# Designing a nanobody against 7,8-dihydroneopterin aldolase

The surface this nanobody covers on bacterial 7,8-dihydroneopterin aldolase spans helices, strands and loops, and mixes aromatic side chains with polar and charged ones. The structures and binding effects described here, however plausible, are computed rather than measured.

Target sequence: MIIKINEIQLFGYHGLYEEEKENGQNFIISLSIDIDYMDNNDKIENTLDYTKILNEVKDTFNQKRYNLIESLAVAISDNLMTNKKIKSLDISIKKESPPIDAKLSSVEVNLRKIR

Starting nanobody: EVQLQESGGGLVQAGGSLRLSCAASGSSVSIYNVGWYRQAPGKQREVVAVIVKNGRTWYVDSVKGRFTISRDNAKNTVYLQMNSLKPEDTAVYYCNVHIGRDPFVQEWGKGTLVTVSS

The predicted pose of the binder on its target:
């Protein structure tokens, strides 16, 4: 079963440039989670609690400042993969406020973790 | 050391408005990025709005169009105007200043409770 949690919007100070560290920017995080869903008895404890997943993403995002968004992606994915119900995880992280005089809409990192 | 005190919380009916204040002492609020966060019972603290020291603002999607963050440097105070309040806005609201690159170099207020009745 694939669960998608799309476009989580968080404000943070991740980034290598001084403008990013000082002023912060919007980050957009998307998850695609593959789970073994064989027993559901219509109970949340028998499936993936996506509210708990969201909270873990927010906690990791806010716990530490990373210079590189790929490092942030690794940290988030590693924490989520401690849930043994997850077979694989795809994470996308975009930053929408380019800190330079370039005509960019965003910079995006994609990472896949497989059990 | 900068100290923060929130005020303006209370009980309000759905659809109502409140204005929260975050008064700073010990340092000027103008040199910080200032955020409003909220924590509902049993949930993690989440960011609601930020005003960057350069004046740029940011809002979480669930409050866009309803909440406005502003700063009054003369009063050394940051405000959160909350309109069209909903029961899901019920939380303890905290202000926060960020004073560097390290997230452990932060100062928090003690919080003010907002309760929105249906």
């Amino acid at each position: 079963m694939i669960i998608k949690i799309n476009e989580i919007q968080l404000f943070g100070y991740h980034g290598l440039y001084e403008e990013e560290k000082e002023n912060g920017q919007n980050f957009i995080i998307s998850l695609s989670i593959d789970i073994d869903y064989m027993d559901n008895n219509d109970k949340i404890e028998n499936t993936l609690d996506y509210t708990k997943i969201l909270n873990e993403v927010k906690d990791t995002f806010n716990q530490k400042r990373y210079n590189l968004i790929e490092s942030l992606a690794v940290a988030i994915s590693d924490n989520l993969m401690t849930n043994k119900k997850i077979k694989s995880l795809d994470i996308s992280i975009k930053k929408e406020s380019p800190p330079i005089d370039a005509k960019l809409s965003s910079v995006e990192v994609n990472l896949r973790k497989i059990r | 050391e900068v100290q923060l005190q929130e005020s303006g919380g209370g009980l309000v009916q759905a659809g109502g408005s409140l204005r929260l204040s975050c008064a700073a002492s010990g340092s000027s609020v103008s040199i910080y990025n200032v955020g409003w966060y909220r924590q509902a019972p049993g949930k993690q603290r989440e960011v609601v709005a930020v005003i960057v020291k350069n004046g740029r603002t940011w809002y979480v999607d669930s409050v866009k169009g309803r909440f406005t963050i502003s700063r009054d440097n003369a009063k050394n105070t940051v405000y959160l105007q909350m309109n069209s309040l909903k029961p899901e806005d019920t939380a303890v609201y905290y202000c926060n200043v960020h004073i560097g690159r390290d997230p452990f170099v932060q100062e928090w207020g003690k919080g003010t409770l907002v309760t929105v009745s249906s």

Numbering is sequential along each chain and follows no antibody scheme. Each mutant is made from the working design, the best nanobody so far, and compared with it.

## D102S

Problem: D102 lies in CDR3 of the starting nanobody, which has no reliable pose from which to read contacts. Does it bind better with D102S?

Solution: Yes, far better in prediction, and this becomes the working design. S102 hydrogen-bonds to the backbone of target Q63 and R65 and rests against K64. A small hydroxyl may suit this backbone better than a carboxylate, which is costly to strip of water.

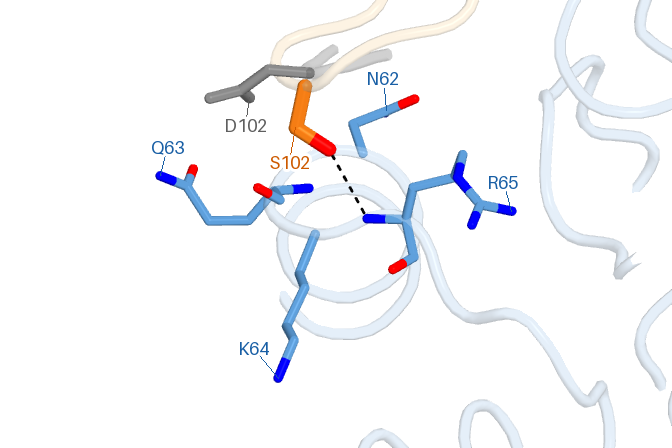
D102S, with the old side chain gray, the new one orange, and target N62, Q63, K64 and R65 blue. Throughout, dashed lines are the polar contacts of just the one model drawn; some don't hold up in repeat predictions, and the text doesn't count them.

## G100Y

Problem: G100 in CDR3 grazes target Y13, K21 and R65. Which binds more tightly, the G100Y mutant or the working design?

Solution: The working design, by a wide predicted margin. The mutant cannot be placed reliably. There may be no room for a ring, or the loop may need glycine's flexibility.

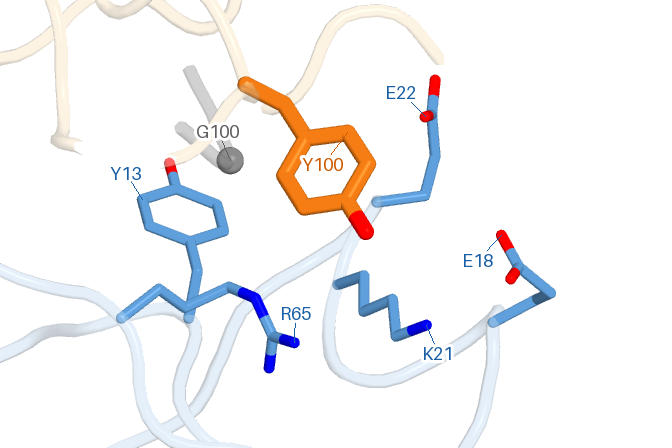
G100Y beside target Y13, K21, E22 and R65.

## W58N/F104L

Problem: W58 in CDR2 lies against target F11 and N26, while F104 in CDR3 contacts target G12, Y13, H14, F61, N62 and R65. What's the verdict on W58N/F104L?

Solution: Favourable: predicted binding improves greatly, and both mutations are kept. N58 still touches target F11, while L104 meets target Y13 and N62 and forms a backbone-to-backbone hydrogen bond with the latter. Binder V47 gains contact with target L10 and F11, and binder Y59 a backbone hydrogen bond to target N26, though S102 lets go of target Q63 and K64. Smaller side chains may let the nanobody settle closer, but neither mutation can be credited alone.

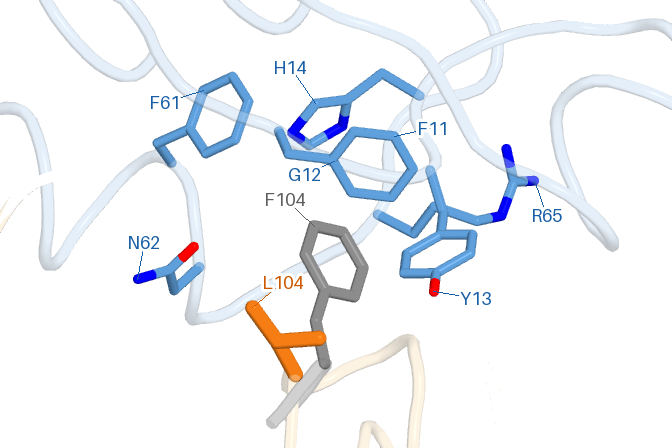
F104L among target F11, Y13, F61, N62 and R65.

## L104I

Problem: L104 touches target Y13 and N62 and bonds to the N62 backbone. How does L104I compare with the working design?

Solution: It probably underperforms, so leucine stays. I104 keeps those contacts, but binder N33 loses its bond to target E22 and binder V47 leaves target F11, despite a new salt bridge from binder R56 to target E19. Branching nearer the backbone may shift the whole interface.

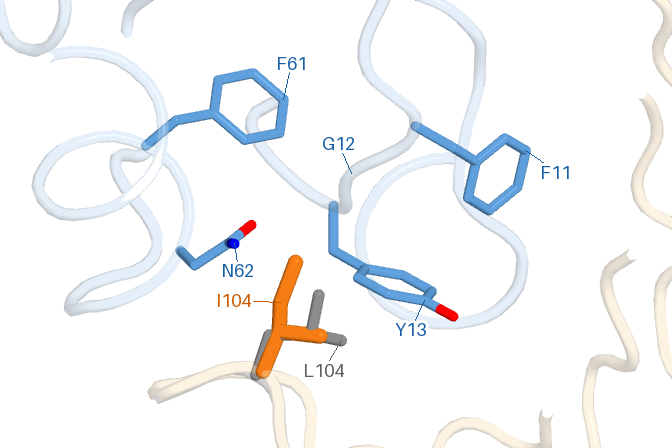
L104I beside target F11, Y13 and N62.

## V52S/R56Y

Problem: In CDR2, V52 rests on target N23, and R56 hydrogen-bonds to the backbone of target N23 and G24. Does the nanobody bind better with V52S/R56Y?

Solution: Yes, it is predicted to, and both mutations are carried forward. Both new residues touch target N23, S52 also hydrogen-bonds to it, and binder N54 gains a bond to target E22. A hydroxyl plausibly suits the asparagine amide, though this mutant cannot separate the two changes.

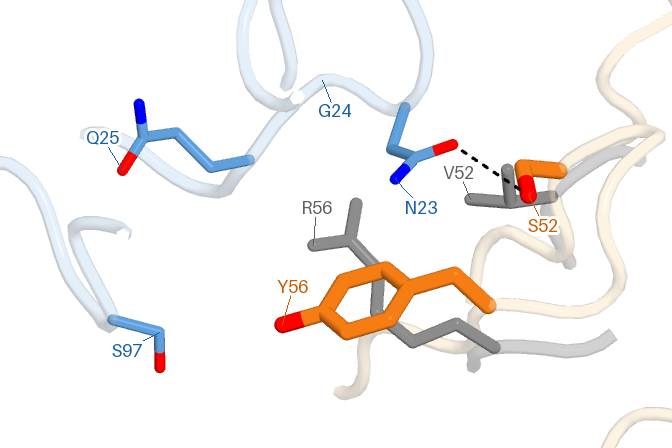
V52S/R56Y near target N23, G24, Q25 and S97.

## Q106Y

Problem: Q106 in CDR3 has no lasting contact with the target. Which binds more tightly, the Q106Y mutant or the working design?

Solution: Neither; they look equivalent in prediction, so Q106 stays. Y106 only brushes target F11 and N62, probably too lightly to help, and binder N54 loses its bond to target E22.

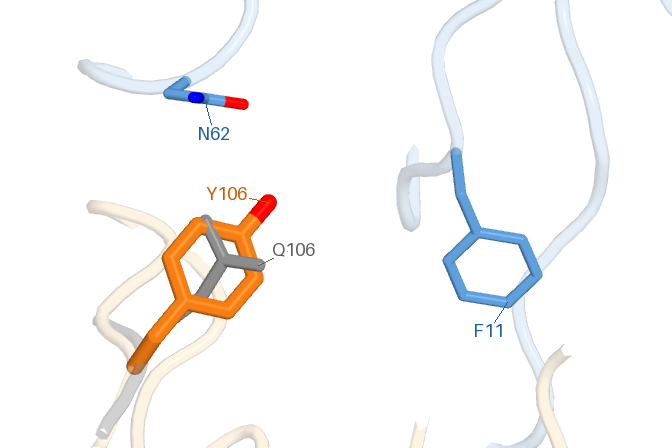
Q106Y with target F11 and N62.

## R101G

Problem: R101 in CDR3 lies against target Y13 and hydrogen-bonds to the backbone of target E22. What's the verdict on R101G?

Solution: Neutral. Predicted binding is about the same, and R101 stays. G101 merely skims target R65, so the arginine's contacts apparently contribute less than they suggest.

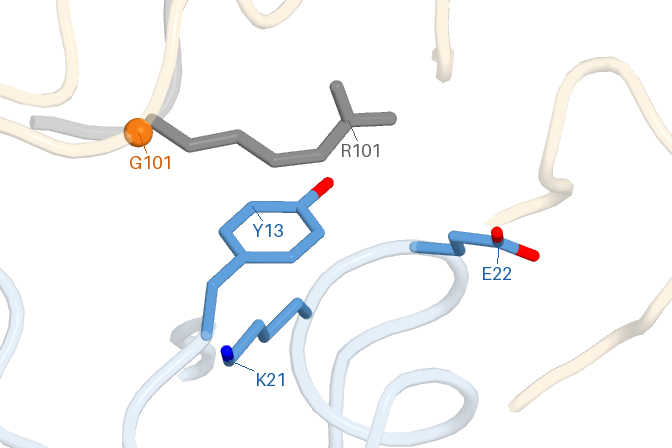
R101G beside target Y13, K21 and E22.

## S52P/R101G

Problem: S52 hydrogen-bonds to target N23, while R101 reaches target Y13 and E22. How does S52P/R101G compare with the working design?

Solution: It is predicted to underperform and is set aside. P52 touches target N23 without a hydrogen bond, and G101 grazes target R65. Binder N54 trades its bond to target E22 for a backbone bond to target N23, which binder Y56 no longer touches. Since R101G alone is neutral, proline is the likely cause, perhaps by removing the hydroxyl and constraining CDR2.

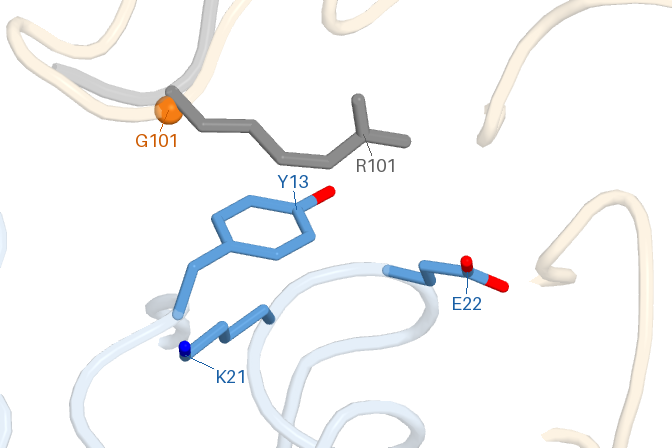
R101G in the S52P/R101G mutant, with target Y13, K21 and E22.

## R101K/P103D

Problem: R101 contacts target Y13 and E22, and P103, also in CDR3, sits against target Q63. Does the nanobody bind better with R101K/P103D?

Solution: No, predicted binding is worse, and neither is kept. K101 preserves the old contacts and adds a salt bridge to target E22, but D103 only skims target N62 and Q63. Binder S102 exchanges its side-chain hold on target R65 for a backbone bond. Losing proline may reshape the loop, although that change is not isolated.

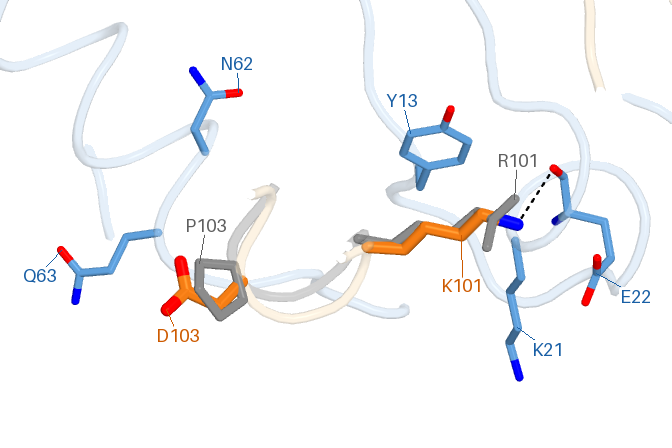
R101K/P103D with target Y13, E22, N62 and Q63.

## Y56H/N58V

Problem: In CDR2, Y56 leans on target N23 and N58 on target F11. Which binds more tightly, the Y56H/N58V mutant or the working design?

Solution: Neither has a predicted edge, so the working design stands. H56 and V58 keep the same partners, suggesting that these contacts tolerate varied side chains.

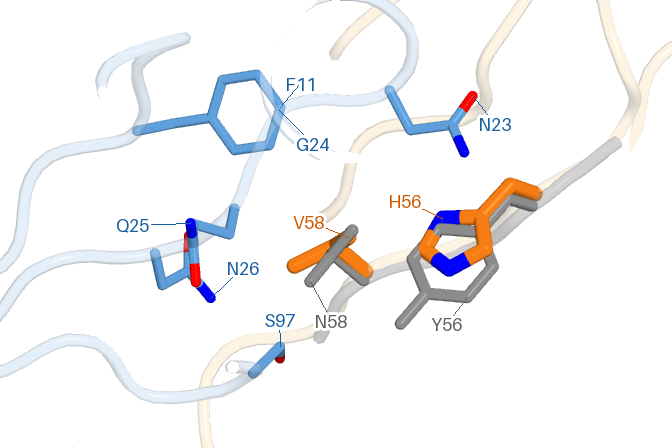
Y56H/N58V near target F11, N23 and N26.

## N58D/Y59H

Problem: N58 touches target F11, and its neighbour Y59 makes a backbone hydrogen bond to target N26. What's the verdict on N58D/Y59H?

Solution: Unfavourable, with far weaker predicted binding and no dependable pose, so both are dropped. A charge beside the target's F11 ring may be costly, or Y59 may support the local fold.

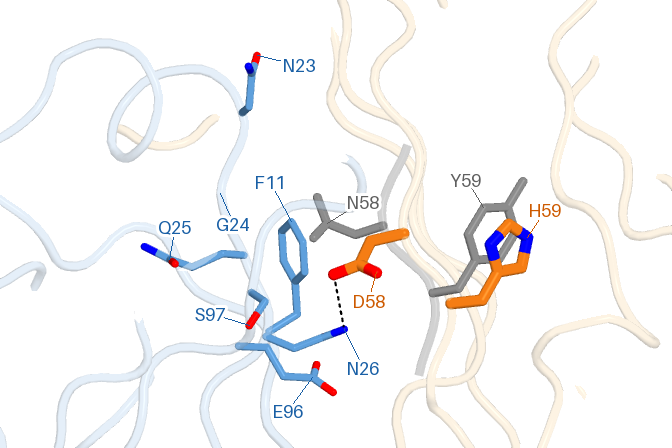
N58D/Y59H with target F11, N26 and E96.

## Y56W/Q106G

Problem: Y56 rests on target N23, while Q106 has no steady partner on the target. How does Y56W/Q106G compare with the working design?

Solution: It is expected to fall far short and is discarded. W56 still touches target N23, and G106 makes no lasting contact. Binder R101 moves from target Y13 and E22 to K21 and a salt bridge with E18. Binder N54 loses its bond to target E22, while binder N58 gains one to target N26. The larger ring or a looser CDR3 could be responsible; the contacts do not say which.

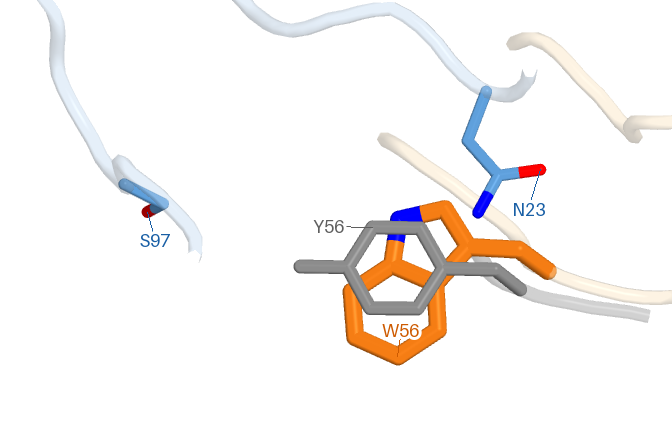
Y56W beside target N23 and S97.

## Y56R

Problem: Y56 contacts target N23, at a position that began as arginine. Does the nanobody bind better with Y56R?

Solution: No, about the same in prediction, so Y56 stays. R56 also touches target N23; binder N58 gains a bond to target N26 as binder N54 loses one to target E22. Because this reversal costs little, V52S probably supplies the gain in V52S/R56Y.

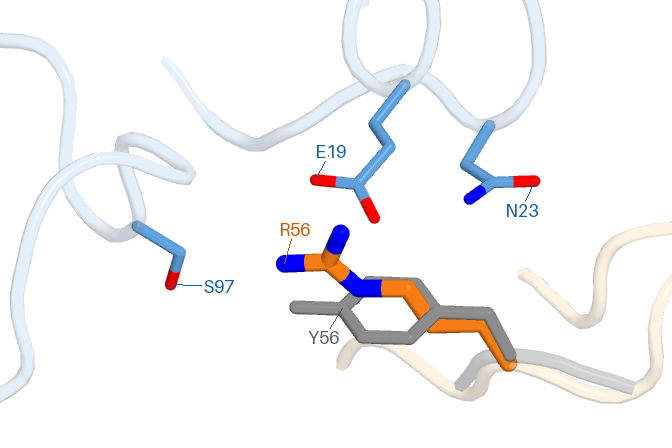
Y56R near target E19, N23 and S97.

## N33V

Problem: N33 in CDR1 hydrogen-bonds to target Y13 and the backbone of target E22. Which binds more tightly, the N33V mutant or the working design?

Solution: The working design is predicted to bind far more tightly. V33 lies against target F11 and Y13, but its side chain cannot hydrogen-bond. Binder R45, N58 and V60 also lose contacts with target K58, F11 and Q9, respectively. The asparagine's bonds likely help align the wider interface.

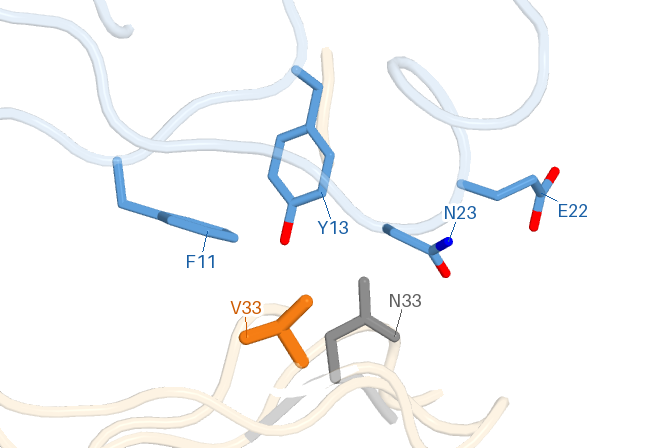
N33V among target F11, Y13, E22 and N23.

## V50Y/L104N

Problem: V50 in CDR2 sits on target F11, and L104 contacts target Y13 and N62. What's the verdict on V50Y/L104N?

Solution: Unfavourable: predicted binding is far weaker, no reliable pose emerges, and neither is kept. Tyrosine may crowd target F11, or asparagine may be too polar to replace leucine against target Y13.

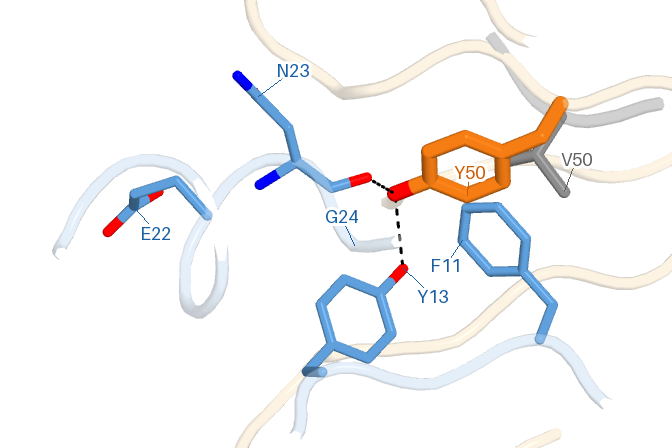
V50Y beside target F11, Y13 and N23.

## H98V/P103Q

Problem: In CDR3, H98 touches target F11 and Y13 and hydrogen-bonds to the latter, while P103 meets target Q63. How does H98V/P103Q compare with the working design?

Solution: It probably underperforms by a wide margin, has no trustworthy pose, and is dropped. Valine cannot supply histidine's hydrogen bond, and glutamine may loosen the loop; either or both could matter.

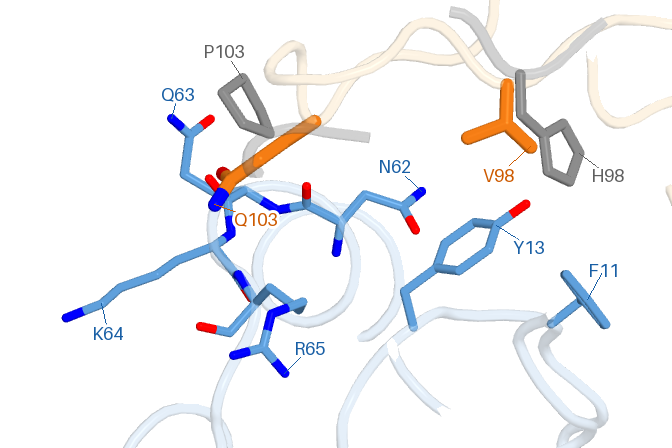
H98V/P103Q with target F11, Y13, N62 and Q63.

## The resulting design

The best design overall carries V52S/R56Y/W58N/D102S/F104L. It is predicted to bind far better than the start, with a confidently modelled interface.

Final sequence: EVQLQESGGGLVQAGGSLRLSCAASGSSVSIYNVGWYRQAPGKQREVVAVISKNGYTNYVDSVKGRFTISRDNAKNTVYLQMNSLKPEDTAVYYCNVHIGRSPLVQEWGKGTLVTVSS

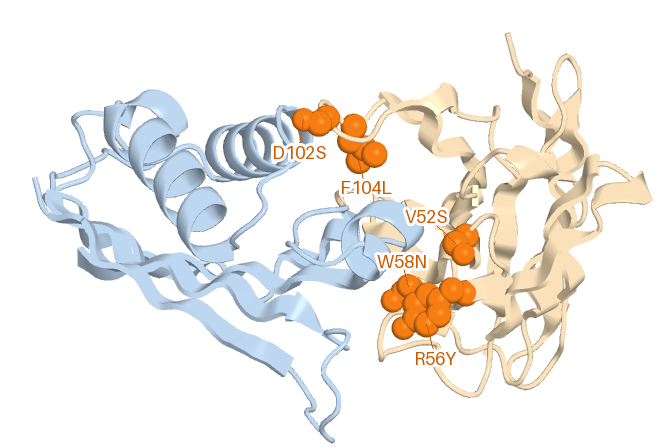
The whole complex, with the target pale blue, the nanobody pale orange, and side chains that differ from the start as orange spheres.

## What this target wants

The predictions favour covering target F11 and Y13 with modest side chains: binder V47 and V50 on the first ring, L104 on the second, and H98 across both. Around them, they favour neutral hydrogen-bonding groups, with binder N33 reaching target Y13 and E22, S52 reaching target N23, and S102 the backbone of target R65. Backbone bonds from binder R45, Y59 and L104 to target K58, N26 and N62 extend the interface.

Binder position 56 accepts tyrosine, arginine or, alongside N58V, histidine, and position 101 tolerates glycine. The predictions disfavour tyrosine at 100, isoleucine at 104, valine at 33 and probably proline at 52. Replacing P103, adding bulk at 50 or 56, or placing an acid at 58 also looks risky, though each is seen only alongside another mutation. No mutant that gains a salt bridge improves predicted binding, so close fit and well-placed hydrogen bonds appear the better priority.